The target is a RimJ/RimL family protein N-acetyltransferase from Actinomycetota.

Target sequence: MHFERVVTERLTLEPIGRTVAEAIVNGDVAQVEAGDGWPHDDTCDGLRMALRLGHAPGWLVVVDGVVIGDCGVHGAPDADGRVELGYGLSAAYRGRGYGSELVRAAAQALRRQPDVRQVVARGVLRENRPSRRALERAGFRVTHEDARTVSYALD

Starting minibinder sequence: SKTALQLAEDILVMFEFYAKRRKDLVSKETVEKERKKILSLIKKIKESSPNGKDTPESKKYLEEAKKILEKMRNASDADKN

Co-folded model of the target and the binder:
């Protein structure tokens, strides 16, 4: 997986270097302008997995030079070319349309890679309306739905 | 290039990551059952690869571990019951 720098209307998706990822998981954010409430527990879990497996860590989500979140994938593409998107924004930066802008840009960038045929979000809780709205606004379609969860894909 | 053992150990790491993400879809009892299966497969890979070299048996056990990971990765509410 390759995480090229992406610029959107308001966001920069900044590739995370291995040295920066190692610093973040050890509680050291001095190399970046950390926004309020970033990093959080899910940030470090994803970075630790990528570091352990020798995978590229993903992107920082940046607005006006300030890191407000992170984004990446849960593992390599599967046999069908699917990758599962993972992202998080600090609570202070939610509800401003950043989620859908982020998800759209990340999915489009991943989809341009030759081994990625589809970007997915699995098992989103039905009551997680912010995440569902962000995915739907980004053009993801529902692929599976049951009493508790909704799953999405972008082709 | 990674050996079957290295890949199976990576599968355990990924399994734990997904199990945490699927905590609302998959019971703790099911997670523990599947974890034990992966640990057993890692042991079998070690036993079938005494010099660390892959064999047809170690690759077969690796494929079994991949199936367990894929099931956890794709877990949904329907799979919980």
């Amino acid at each position: 997986m390759h995480f090229e720098r992406v610029v959107t209307e308001r966001l920069t998706l900044e590739p995370i270097g291995r040295t920066v990822a190692e610093a973040i998981v050890n509680g050291d954010v001095a190399q970046v302008e950390a926004g309020d409430g970033w990093p959080h527990d899910d940030t470090c879990d994803g970075l630790r997995m990528a570091l352990r497996l020798g995978h590229a860590p993903g992107w920082l989500v940046v607005v006006d030079g300030v890191v407000i979140g992170d984004c990446g994938v849960h593992g390599a593409p599967d046999a069908d070319g699917r990758v599962e998107l993972g992202y998080g924004l600090s609570a202070a930066y939610r509800g401003r349309g950043y989620g859908s802008e982020l998800v759209r840009a990340a999915a489009q960038a991943l989809r341009r890679q030759p081994d990625v045929r589809q970007v997915v979000a699995r098992g989103v809780l039905r009551e997680n309306r912010p995440s569902r709205r962000a995915l739907e606004r980004a053009g993801f379609r529902v692929t599976h739905e049951d009493a508790r969860t909704v799953s999405y894909a972008l082709d | 290039s990674k050996t079957a053992l290295q890949l199976a150990e990576d599968i355990l790491v990924m399994f734990e990551f997904y199990a945490k993400r699927r905590k609302d879809l998959v019971s703790k009892e099911t997670v523990e059952k599947e974890r034990k299966k992966i640990l057993s497969l890692i042991k079998k890979i070690k036993e079938s690869s005494p010099n660390g070299k892959d064999t047809p048996e170690s690759k077969k056990y690796l494929e079994e571990a991949k199936k367990i990971l894929e099931k956890m990765r794709n877990a949904s509410d329907a799979d919980k019951n």

All structures and binding outcomes described here come from a prediction model rather than from measurement.

## Candidate 1: Met14Asp

If we introduce Met14Asp into the binder, what we see is looser predicted binding. Met14, in the binder's first helix, rests against the target's Leu53, whereas the aspartate variant finds no reliable pose. A short, charged side chain is probably a poor partner for leucine. The starting design remains the incumbent.

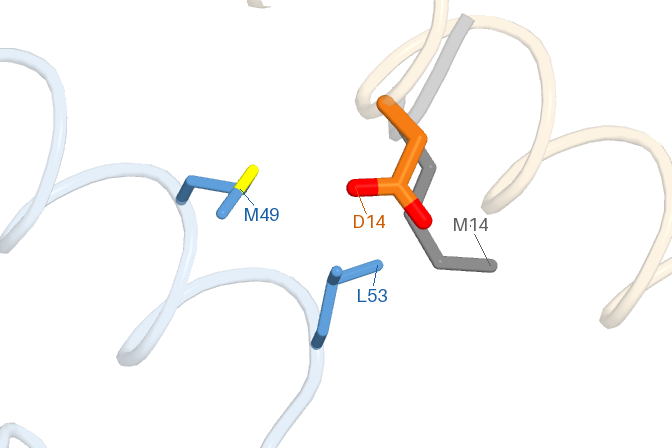
Met14Asp near target Met49 and Leu53, with the old side chain in gray, the new one in orange and target residues in blue. Dashes in these pictures mark polar contacts in a single prediction; the text follows the consensus of the predictions, so the two can differ.

## Candidate 2: Val13Ile, Arg21Lys, Arg22His

It would seem that Val13Ile, Arg21Lys and Arg22His together leave predicted affinity higher. All lie in the first helix. Ile13 keeps valine's contacts with target Arg52 and Leu53. Lys21 trades salt bridges to target Asp42 and Asp45 for a hydrogen bond to the backbone of target Arg122. His22 has no lasting contact, shedding both a salt bridge to target Glu84 and a like-charge approach to Arg122.

The binder shifts, and its Tyr18 now hydrogen-bonds to Glu84 instead of the backbone of target His74. No mutation can be credited alone, and all three enter the incumbent.

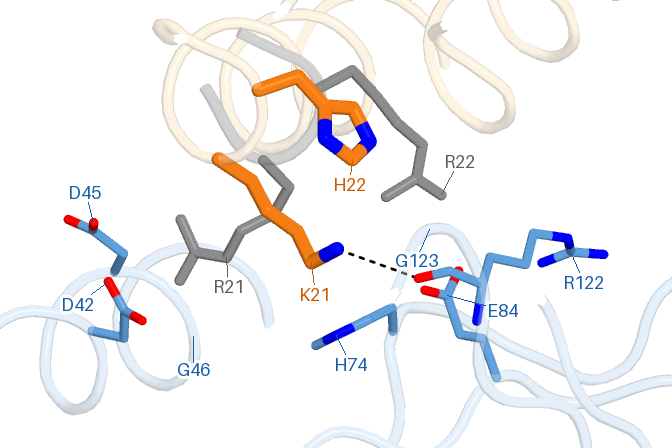
Arg21Lys and Arg22His with target Asp42, Asp45, Glu84 and Arg122.

## Candidate 3: Phe17Leu, Tyr18Phe, Lys21Arg

The Phe17Leu, Tyr18Phe and Lys21Arg substitutions sharply reduce predicted affinity. Phe17 lies against target Asp45, Met49 and His74, of which leucine retains only Met49. Without its hydroxyl, residue 18 loses the hydrogen bond to target Glu84 and moves against target Arg122. Arg21 pairs with Glu84 in a shifted pose. Losing the broad ring at 17 may matter, but the effects cannot be separated. The incumbent stands.

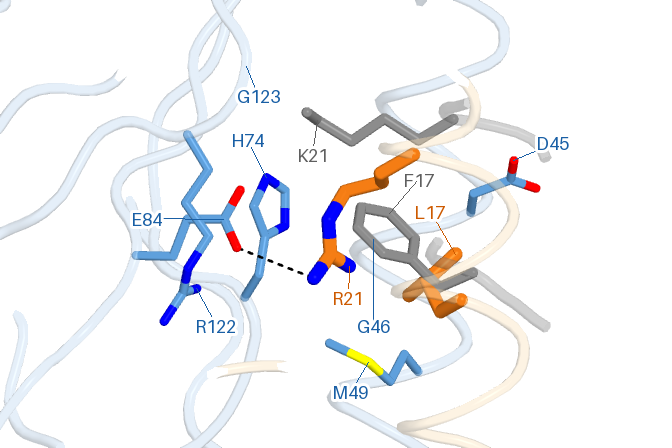
Lys21Arg and Phe17Leu with target Asp45, Met49, His74, Glu84 and Arg122.

## Candidate 4: Asp24Glu

The Asp24Glu variant looks, in the model, like neither a better nor a worse binder than the incumbent. Asp24, in the loop after the first helix, only grazes target Arg148. Glutamate adds a backbone hydrogen bond to that residue but brings its charge near target Glu127. These effects may cancel, and Asp24 stays.

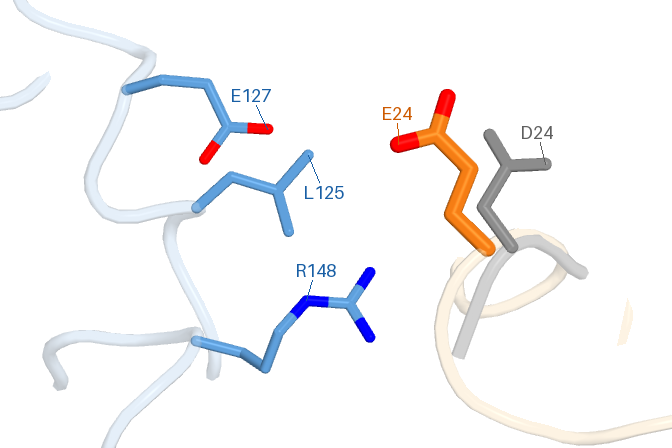
Asp24Glu near target Leu125, Glu127 and Arg148.

## Candidate 5: Asp10Met, Ile13Val, Lys21Ile

The variant with Asp10Met, Ile13Val and Lys21Ile behaves as a severely compromised binder in the prediction. In the incumbent, Asp10 and Ile13 meet target Leu53, and Lys21 bonds to the backbone of target Arg122, which an isoleucine side chain cannot do. No dependable pose emerges to show which change matters, and none is kept.

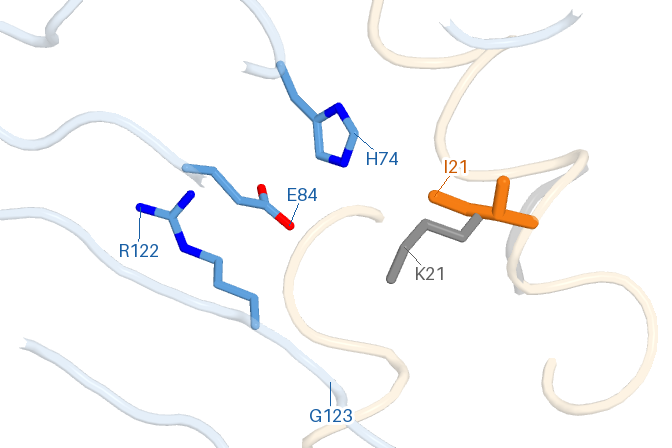
Lys21Ile overlaid on the incumbent's pose, near target His74, Glu84 and Arg122.

## Candidate 6: Ile13Gln, Phe17Asp, Glu70Ala

If we introduce Ile13Gln, Phe17Asp and Glu70Ala, we see much looser predicted binding. The model cannot place this variant with confidence. Glu70, in the third helix, has no persistent contact to lose, so suspicion falls on the others. They put polar groups against target Met49 and Leu53, and Asp17 would also face the like charge of target Asp45. The incumbent is unchanged.

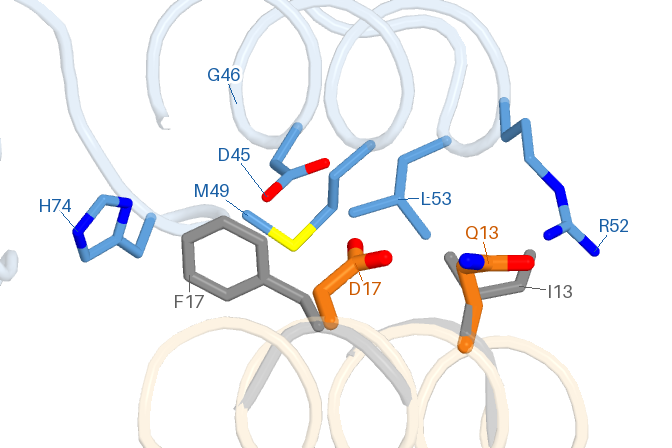
Phe17Asp and Ile13Gln overlaid on the incumbent's pose, with target Asp45, Met49, Arg52, Leu53 and His74.

## Candidate 7: Asp10Leu, Arg73Met, Asp77Glu

It would seem that Asp10Leu, Arg73Met and Asp77Glu leave computed affinity far lower. In the incumbent, Asp10 touches target Leu53, third-helix Arg73 lies against target Arg122 despite their shared charge, and loop residue Asp77 meets target Arg148. Removing that repulsion might look helpful, yet the variant has no convincing pose. The cause is unresolved, and the set is dropped.

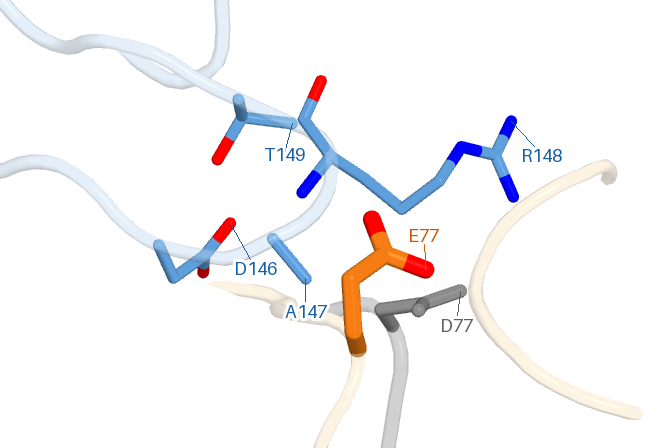
Asp77Glu overlaid on the incumbent's pose, near target Asp146, Ala147, Arg148 and Thr149.

## Candidate 8: Met14Ile

The Met14Ile substitution enhances predicted affinity. Methionine reaches only target Leu53, while isoleucine also contacts target Met49, and binder Lys21 settles against target His74. A branched, less flexible hydrophobic side chain plausibly fits this nonpolar patch more snugly, consistent with aspartate's poor showing here. Ile14 joins the incumbent.

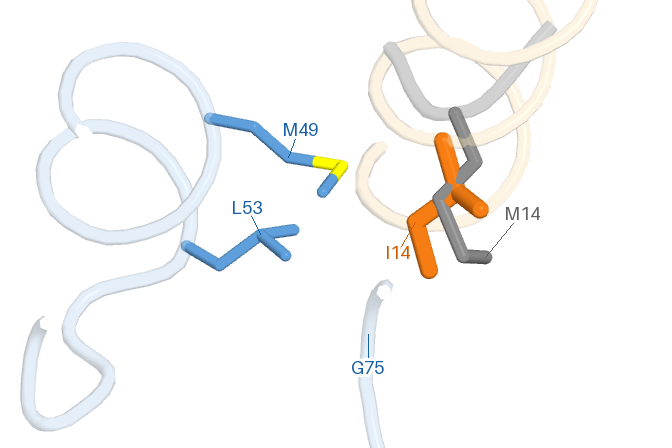
Met14Ile with target Met49, Leu53 and Gly75.

## Candidate 9: Asp10Val

The Asp10Val variant looks like a much worse binder than the incumbent in the model. Asp10 sits against target Leu53, seemingly a good place for valine, yet the variant has no trustworthy pose. The earlier sets containing methionine or leucine here fare similarly. The contacts do not explain the preference for aspartate, which stays.

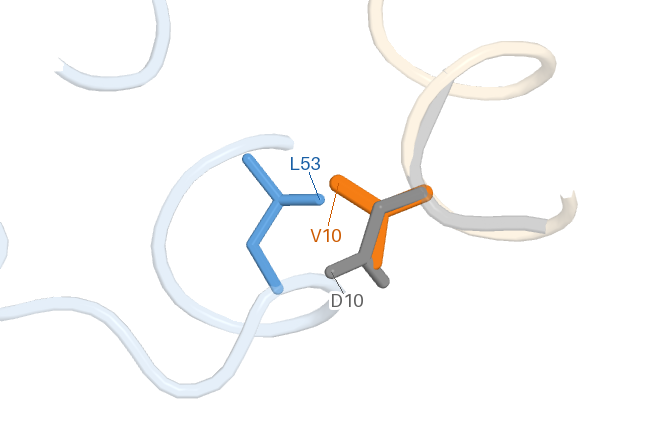
Asp10Val overlaid on the incumbent's pose, beside target Leu53.

## Candidate 10: Ile13Val, Ile14Gln, Asp77Glu

The variant with Ile13Val, Ile14Gln and Asp77Glu is predicted to behave as a compromised binder. Val13 preserves the contacts with target Met49, Arg52 and Leu53. Glu77 keeps the salt bridge to target Arg148 and avoids the like charge of target Asp146. Gln14, however, loses Met49, making this polar replacement the likeliest cause, though it is not tested alone. The incumbent holds.

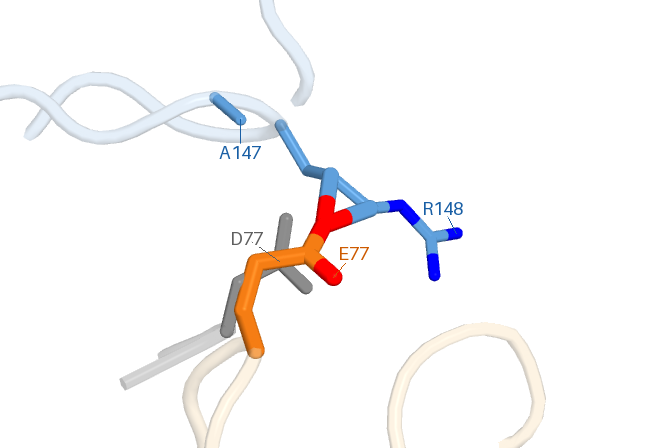
Asp77Glu with target Ala147 and Arg148.

## Candidate 11: Ile13Val, Ile14Glu, Asp77Glu

If we introduce Ile13Val, Ile14Glu and Asp77Glu, the modelled binding is far looser. Residues 13 and 14 both lose target Met49, Glu77 disengages, and binder Tyr18 leaves target Glu84. This candidate differs from the previous one only at position 14, so a negative charge there appears more damaging than a neutral amide. Nothing is carried forward.

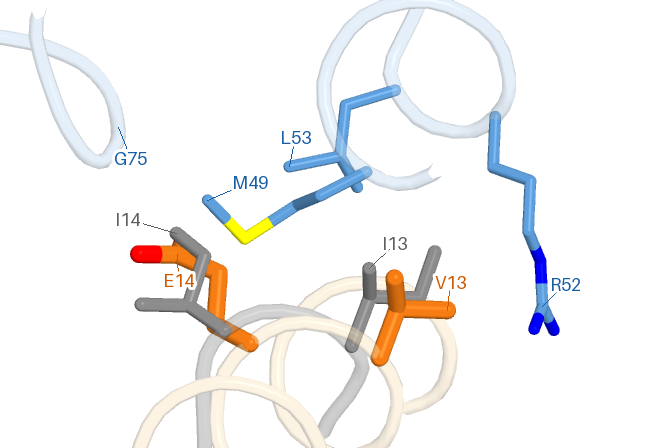
Ile13Val and Ile14Glu with target Met49, Arg52, Leu53 and Gly75.

## Candidate 12: Lys71Arg

It would seem that Lys71Arg leaves predicted affinity about where it was. Neither side chain at this third-helix position makes sustained contact with the target, and the charge is conserved, which probably explains the indifference. The incumbent keeps Lys71.

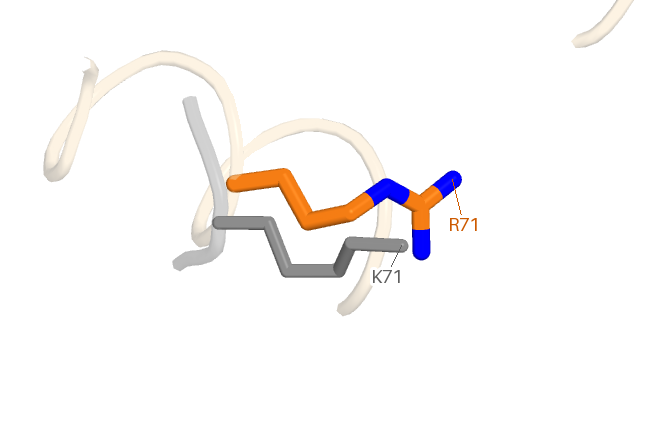
Lys71Arg, with no target residue near enough to draw.

## Candidate 13: Asp10Met, Phe17Leu, Leu25Gln

The Asp10Met, Phe17Leu and Leu25Gln substitutions greatly reduce computed affinity. They alter the contact with target Leu53, remove the ring spanning target Asp45, Met49 and His74, and make the loop residue against target Arg148 and Thr149 polar. No credible pose results. Because the first two mutations also appear in other poorly scoring sets, little can be inferred about Leu25. The incumbent stays.

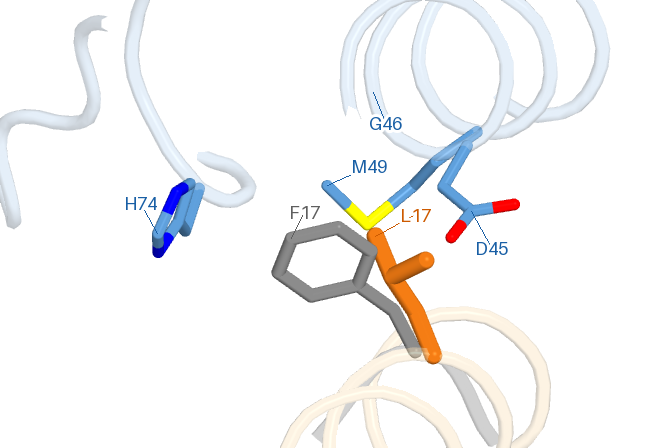
Phe17Leu overlaid on the incumbent's pose, with target Asp45, Gly46, Met49 and His74.

## Candidate 14: Lys2Asn, Asp10Leu, Ser76Lys

The variant with Lys2Asn, Asp10Leu and Ser76Lys looks like a far weaker predicted binder than the incumbent. Before mutation, Lys2 hydrogen-bonds to the backbone of target Leu53, Asp10 rests on that residue, and loop residue Ser76 just brushes target Asp146. Afterwards the placement is uncertain, as with every hydrophobic replacement of Asp10 so far. That change may be enough to explain it, and all three are discarded.

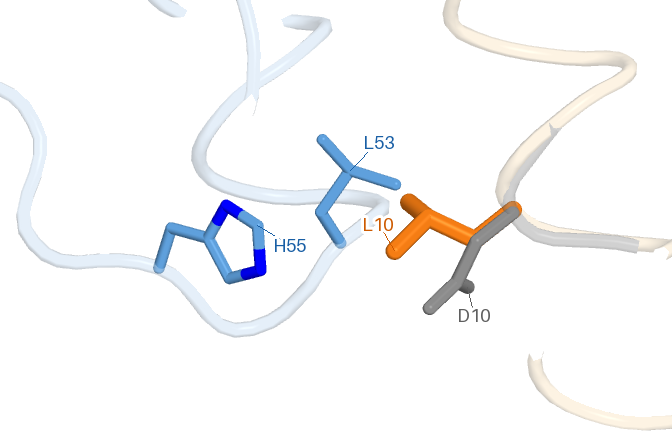
Asp10Leu overlaid on the incumbent's pose, near target Leu53 and His55.

## Candidate 15: Tyr18Thr

Variant Tyr18Thr behaves as an improved binder in the prediction. Tyrosine contacts target His74 and hydrogen-bonds to target Glu84, whereas threonine makes no regular contact. The binder repositions: its Glu16 forms a salt bridge with target Arg52, Phe17 reaches target Gly46, and His22 meets target Gly123. Binder Lys21 and Asn74 give up hydrogen bonds to target Arg122. Removing the bulky ring may let the first helix seat better. Thr18 enters the incumbent.

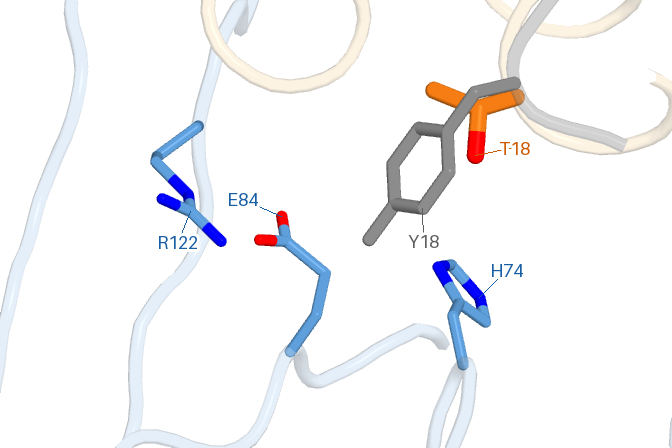
Tyr18Thr with target His74, Glu84 and Arg122.

## Candidate 16: Phe17Ile

If we introduce Phe17Ile, we see much looser predicted binding. Isoleucine retains target Asp45 and Met49 but loses Gly46 and His74, and binder Glu16 no longer pairs with target Arg52. Together with the leucine and aspartate variants, this suggests that the site needs the reach and flat face of an aromatic ring. Phe17 stays.

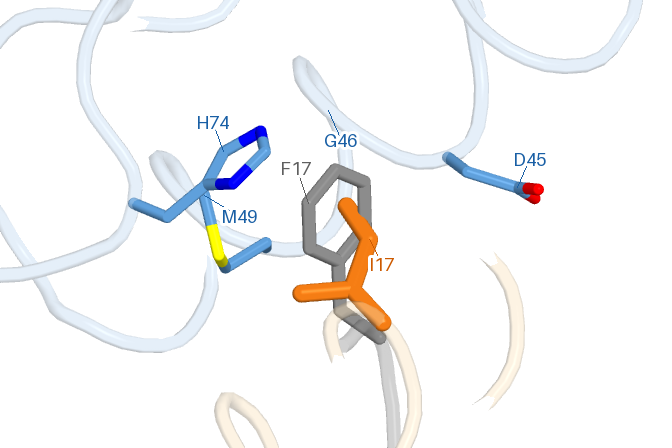
Phe17Ile with target Asp45, Gly46, Met49 and His74.

## The resulting design

The best design overall is candidate 15, carrying Val13Ile, Met14Ile, Tyr18Thr, Arg21Lys and Arg22His. It is predicted to bind far better than the starting design, with a confidently modelled interface.

Final sequence: SKTALQLAEDILIIFEFTAKKHKDLVSKETVEKERKKILSLIKKIKESSPNGKDTPESKKYLEEAKKILEKMRNASDADKN

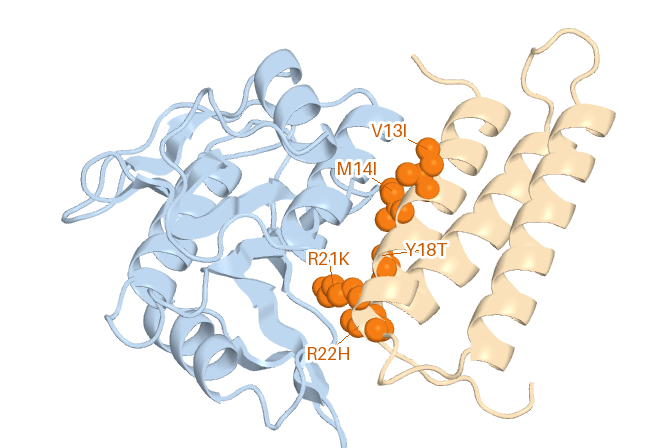
The final complex, with the target in pale blue, the binder in pale orange and side chains that differ from the start as orange spheres.

## What the target wants

The predictions favor a first helix that covers target Met49 and Leu53 with hydrophobic side chains, here Ile13 and Ile14, and lays Phe17 across target Asp45, Gly46, Met49 and His74. The evidence is clearest for isoleucine at 14 and phenylalanine at 17. They also favor aspartate at 10, for unexplained reasons, and the smaller threonine over tyrosine at 18.

Around this core, binder Glu16 and Lys20 form salt bridges with target Arg52 and Asp45, and Leu25 rests on target Leu125, Arg148 and Thr149. In the third helix, Glu70 pairs with target Arg82 and Arg122, and Arg73 bonds to the backbone of target His74. These supporting contacts are not tested individually.

The changes to avoid, according to the predictions, are hydrophobic replacements at 10, polar and especially acidic residues at 14, and loss of the ring at 17. Conservative swaps at 24 and 71 make little difference.